Sixteen and one-letter changes aside, what does a STAS/SEC14 domain ask of a nanobody?

The target is a STAS/SEC14 domain-containing protein from Marinoscillum, possibly a single domain of it: MSSSITLKDTSGQTFFFCIPIYERGIIKCTWTGNLMEISPAKEAALSIVQQLKETGYTKVIDDNRLGSGPWPDFMDWLRTDWINALLKTNLKSYAHVVSPDTNAKQPAYEIFNQTIKNVDFVTFGSYDMALNWLEEN

The binder starts as this nanobody, numbered sequentially rather than by an antibody scheme: QVQLVESGGGLVQPGGSLRLSCVDSRSTLSRSMANWYRQAPGKERELVAALFYDGNTNYADSVKGRFTISRDNAKNTVYLQMRDLKPEDTAVYYCNLFLVRGGRGSPWGQGTQVTVSS

The predicted pose of the binder on its target:
Amino acid sequence: MSSSITLKDTSGQTFFFCIPIYERGIIKCTWTGNLMEISPAKEAALSIVQQLKETGYTKVIDDNRLGSGPWPDFMDWLRTDWINALLKTNLKSYAHVVSPDTNAKQPAYEIFNQTIKNVDFVTFGSYDMALNWLEEN
Amino acid sequence: QVQLVESGGGLVQPGGSLRLSCVDSRSTLSRSMANWYRQAPGKERELVAALFYDGNTNYADSVKGRFTISRDNAKNTVYLQMRDLKPEDTAVYYCNLFLVRGGRGSPWGQGTQVTVSS
């Protein structure tokens, strides 16, 4: 039984969804690019933590190819509160997928390119390469 | 231990070219993401170029079309080729590497100074 999460903005448009993939043991998250506010973005980021806790999975693919650029206050929260929450899950491998679009202001954020407490965070410019990396690890 | 050495900076006239190098003493460079950052006096450090683990690249708008990031895994070296340099490119340039498995991002080094002036 799969427990997916879908988050919608006030106009009813989906801005984020997160789906456990049973056969792979991977949490797949997708940002649709419709989001314009930080508070719903924090809710979405926390739903990834929730999915990891509920499934016990060790792998995340976080598809940000359509996502909007960085918000400094959001990044500060991600590097502190969110990372700490992730480290309390069974997470081992986090693949962050970005568009190589010029509007991505910091496509290689340090929080998505580090190893901390044996959890690997890696940024990719290709979704398929990210999946391959997760399958090898 | 991570040992990163930036080099190749210098004084150059507007329109000139420089190639910066970042040498990593570890044998696993092919398993890394590489970034070049720069910091001008009184300004925040900014990302200039990124070479992702999968070979894709991204550039700041201010340098797109003029700068190229690349790597040579046999020499454990990451390059930043800078062409058509402008006074606003004047900064200390830093490289940063992240290893997949068994490592984290490298500490910031001393960087290499690039000065573009007549």

The site lies toward the target's C-terminus. It includes strand residues V98 and D120 to F124, the loop at G125 and S126, and helix residues such as M129 and W133. The nanobody meets it with all three CDR loops and a little framework.

All structures here are computed, and designs are ranked by how their predicted interfaces score, not by measured affinity. Each round makes one change to the parent, the best design so far.

Round 1: what does D54N do? The binder's D54, in CDR2, touches the target's F124 and M129 and hydrogen bonds to the backbone of G125 and S126.

Result: The variant scores below the parent and has no reliable pose. Aspartate's charged oxygens may suit that backbone better than a neutral amide does.

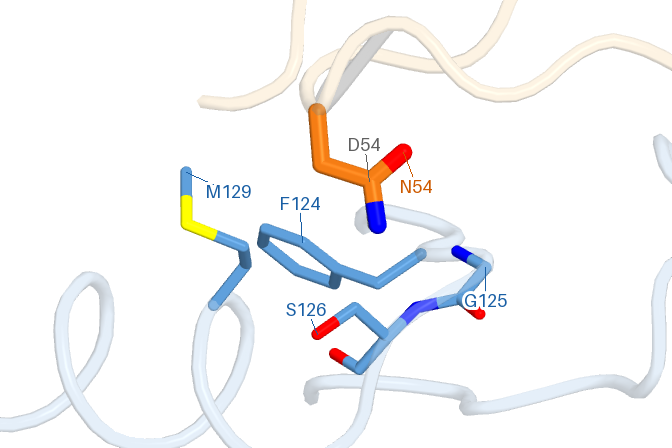
D54N laid onto the parent's pose near target F124, G125, S126 and M129, with the old side chain gray, the new one orange and the target blue. Dashes in these pictures mark polar contacts in a single prediction; a bond that most other predictions lack is treated as absent in the text.

Round 2: how about F52N? The ring of F52, also in CDR2, rests against target V98, F124 and G125.

Result: A weaker binder is expected, and its placement is uncertain. A small polar side chain probably covers this largely nonpolar patch poorly.

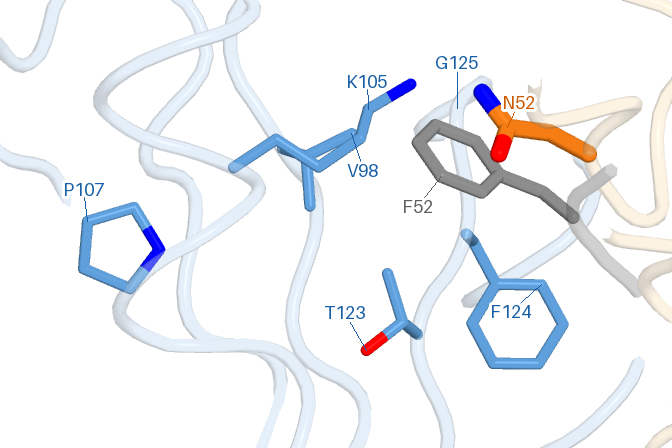
F52N with target V98, K105, P107 and T123 to G125.

Round 3: what happens with G105A? The binder's G105, in CDR3, makes no lasting contact with the target.

Result: This scores far above the parent and takes its place. A105 has no lasting contact either, but the pose shifts. Binder M33 and N35 now touch target Y109, with N35 adding a hydrogen bond. Binder Y53 loses its packing against target V122 and F124, and binder N58 leaves target P100. Alanine allows fewer backbone shapes than glycine, so it may steady CDR3 and help indirectly.

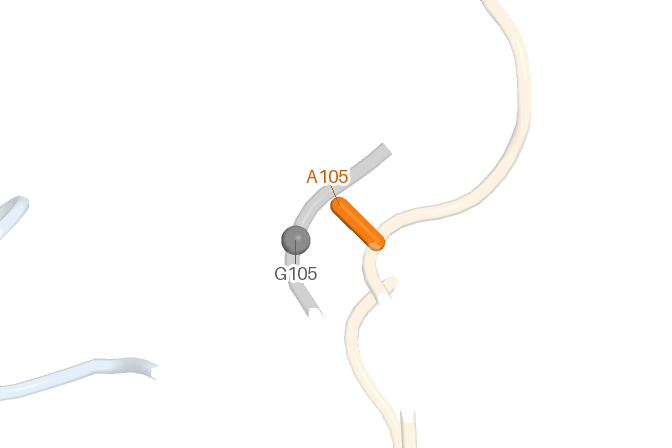
G105A, with no target residue close enough to draw.

Round 4: what about F98E? In the new parent, F98 of CDR3 lies against target N113 and Q114.

Result: The design scores far below the parent, with no trustworthy pose. Although these neighbors are polar, a broad ring likely fits against them better than a charge that is costly to bury.

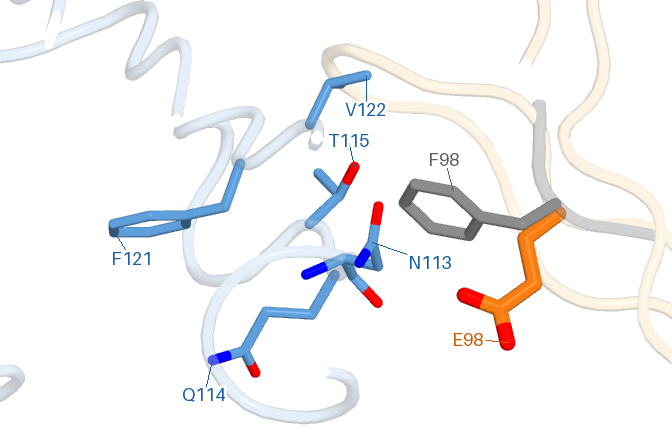
F98E laid onto the parent's pose, near target N113 to T115, F121 and V122.

Round 5: how does F52I fare? The binder's F52 now contacts target T123 as well as V98, F124 and G125.

Result: It is expected to be a much weaker binder, and no dependable pose emerges. Isoleucine is hydrophobic too, which suggests that the ring's size and flatness matter.

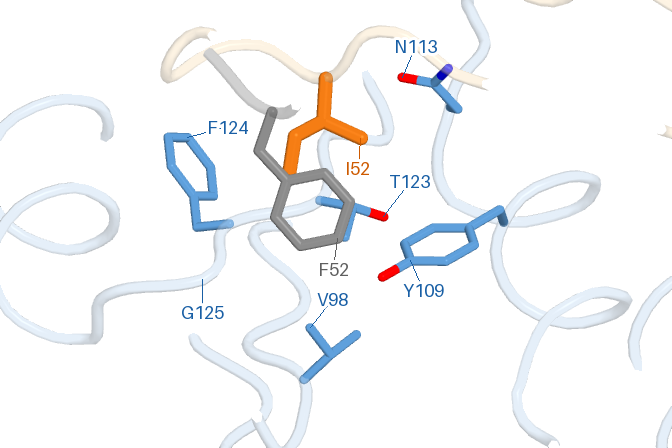
F52I with target V98, Y109, N113 and T123 to G125.

Round 6: what comes of G103F? The backbone of G103, in CDR3, hydrogen bonds to target T115.

Result: The variant lands far below the parent and cannot be placed with confidence. A bulky ring may crowd the loop where it approaches the target.

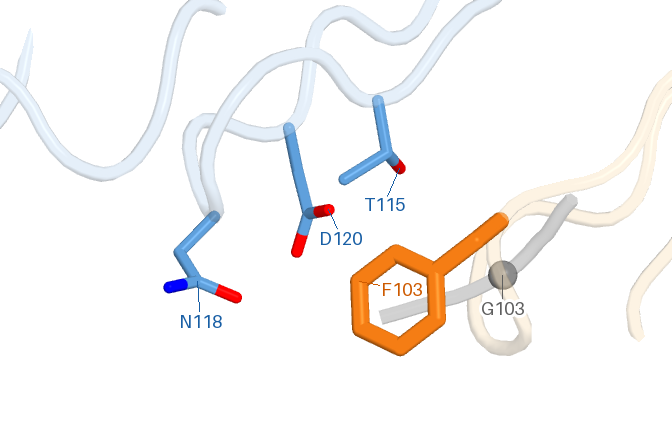
G103F with target T115, N118 and D120.

Round 7: and G102H, next door? The binder's G102 makes a backbone hydrogen bond to target D120.

Result: Much weaker binding is predicted, with the pose left unresolved. The loop may need a shape here that only glycine takes easily.

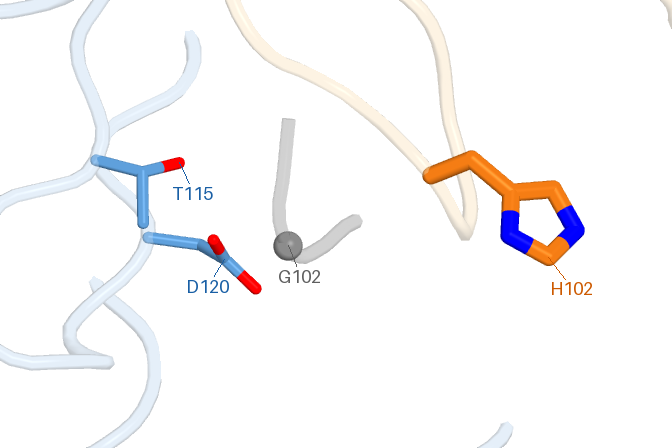
G102H laid onto the parent's pose, near target T115 and D120.

Round 8: what does N58D do? N58, in CDR2, touches target N103 and A104 and hydrogen bonds to the backbone of T102 and A104.

Result: It scores far below the parent. D58 instead forms a salt bridge with target K105 and a hydrogen bond to Y109. Other contacts rearrange: binder Y53 gains a hydrogen bond to target E136, for example, while binder N35 loses Y109 and binder R45 loses its backbone bond to Q106. The new bonds apparently do not repay those given up.

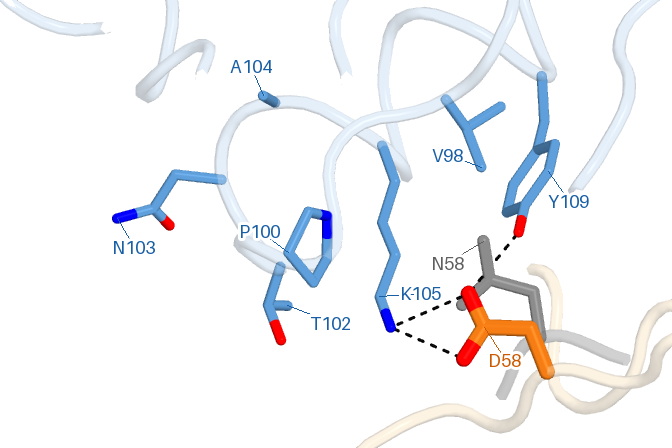
N58D with target V98, P100, T102 to K105 and Y109.

Round 9: how about V100M? V100, in CDR3, sits against target V122.

Result: This is expected to be a far weaker binder, and its position on the target is unclear. Methionine may be too long for a spot that compact valine fills.

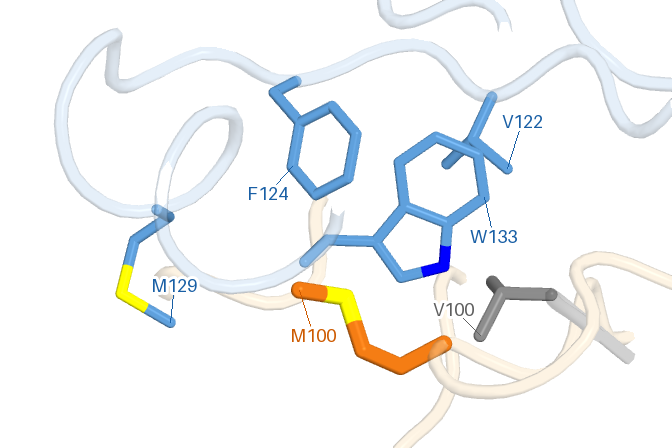
V100M with target V122, F124, M129 and W133.

Round 10: what happens with V100Y? A phenol ring replaces the same binder valine beside target V122.

Result: The score falls well below the parent's. Y100 leans on target W133 instead of V122. Despite some new CDR2 contacts, binder N35 loses target Y109 and binder L47 loses its backbone bond to Q106. As with methionine, extra size is the likely problem.

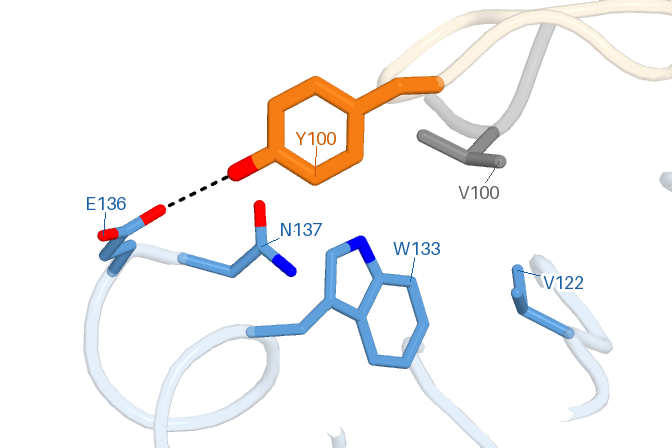
V100Y with target V122, W133, E136 and N137.

Round 11: what about N56R? The binder's N56, in CDR2, touches target G125.

Result: Predicted binding is much weaker, with no credible pose. A long, charged side chain may fit badly this close to the target's backbone.

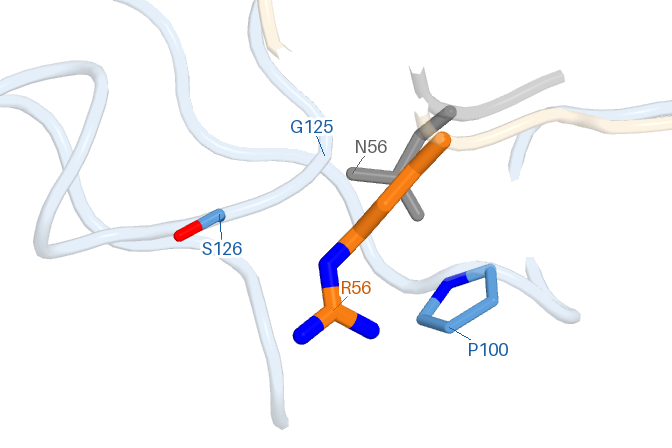
N56R with target P100, G125 and S126.

Round 12: how does G102S fare? This puts a small polar side chain on the binder glycine whose backbone bonds to target D120.

Result: It scores far below the parent, again without a reliable pose. Serine and histidine differ greatly in size, so losing glycine itself is probably the cost.

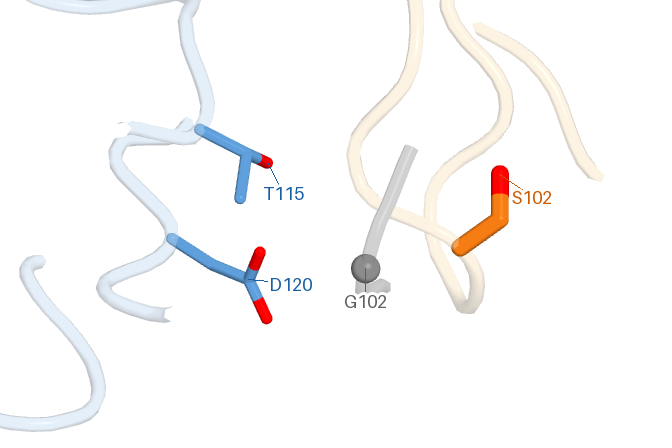
G102S laid onto the parent's pose, near target T115 and D120.

Round 13: what does F52E do? A negative charge replaces the binder ring that covers target V98 and T123 to G125.

Result: A much weaker binder is expected, and the pose is in doubt. Polar, aliphatic and charged replacements all trail phenylalanine, pointing to a need for the ring.

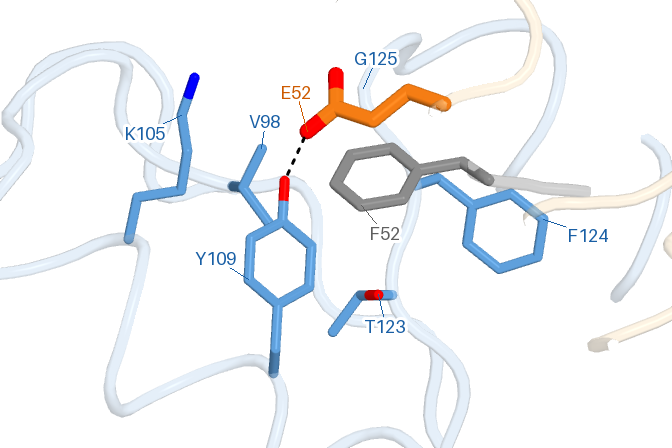
F52E with target V98, K105, Y109 and T123 to G125.

Round 14: what comes of N35R? N35, in CDR1, touches target Y109 and hydrogen bonds to it.

Result: The variant scores far below the parent and finds no convincing pose. Arginine can hydrogen bond too, but is probably too long for this gap.

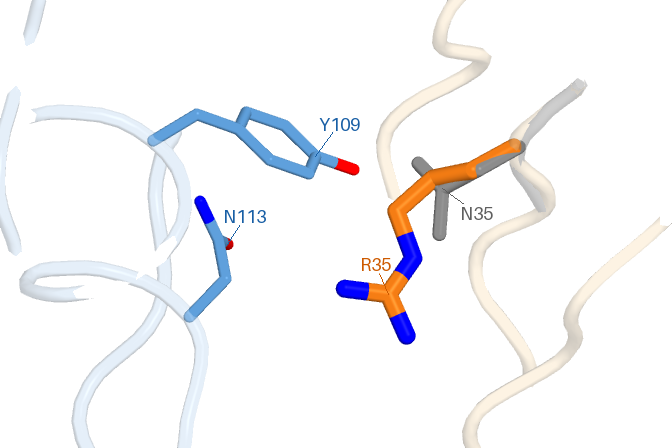
N35R laid onto the parent's pose, near target Y109 and N113.

Round 15: how about Y53R? Y53, in CDR2, only grazes target F124, W133 and E136.

Result: It is expected to bind far more weakly, with no dependable placement. Such light contacts do not explain so large a drop.

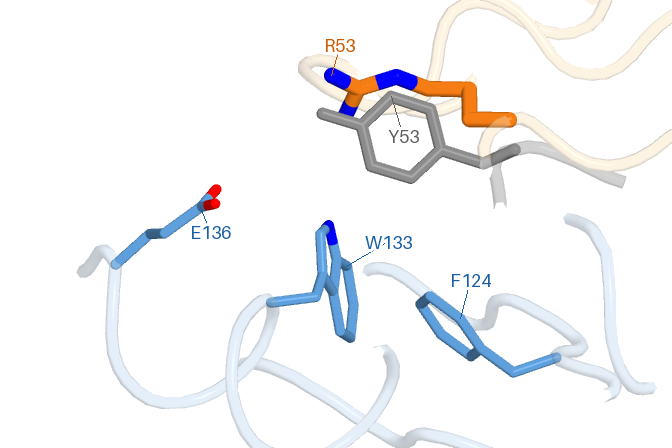
Y53R laid onto the parent's pose, near target F124, W133 and E136.

Round 16: what happens with M33Q? M33, in CDR1, lies against target Y109 and N113.

Result: This scores above the parent and is carried forward. Q33 hydrogen bonds to both residues. Binder F52 also gains contact with target Y109, while binder L47 loses target A104. Glutamine has about methionine's reach, and its amide likely suits these polar partners better.

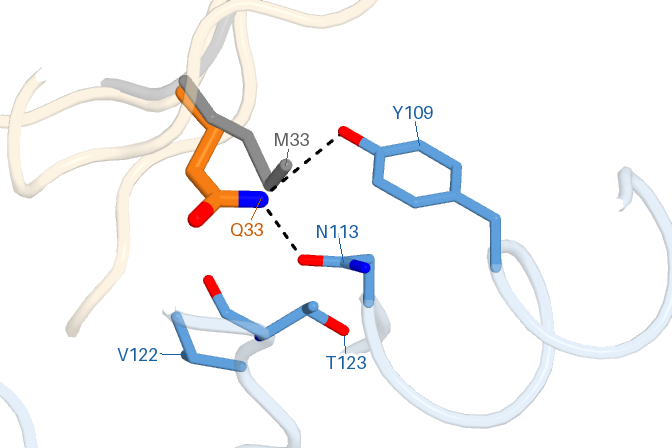
M33Q with target Y109, N113, V122 and T123.

The best design combines G105A and M33Q. It scores far above the start, and its predicted interface is moderately confident: QVQLVESGGGLVQPGGSLRLSCVDSRSTLSRSQANWYRQAPGKERELVAALFYDGNTNYADSVKGRFTISRDNAKNTVYLQMRDLKPEDTAVYYCNLFLVRGGRASPWGQGTQVTVSS

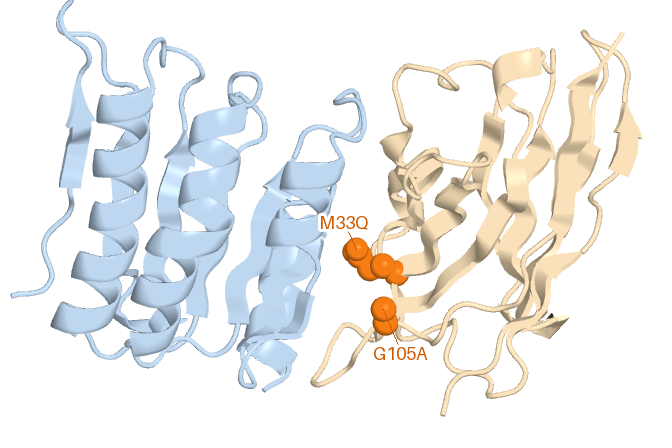
The final complex, with the target pale blue, the binder pale orange and the changed side chains as orange spheres.

So what does this target want? In CDR1, the predictions favor amides at binder positions 33 and 35, both hydrogen bonding to target Y109, with Q33 also reaching N113. In CDR2 they favor phenylalanine at 52 over the target's V98 and F124 patch, tyrosine at 53, aspartate at 54 against the G125 and S126 backbone, and asparagine at 56 and 58.

In CDR3 they favor phenylalanine at 98, compact valine at 100 beside target V122, glycines at 102 and 103 where the backbone bonds to target D120 and T115, and alanine at 105, away from the target. Binder R101 forms a salt bridge with target D120, though no round tests it. The predictions argue against removing the aromatic rings, enlarging residues 100, 102 or 103, and adding charge at 35, 52, 53, 56, 58 or 98.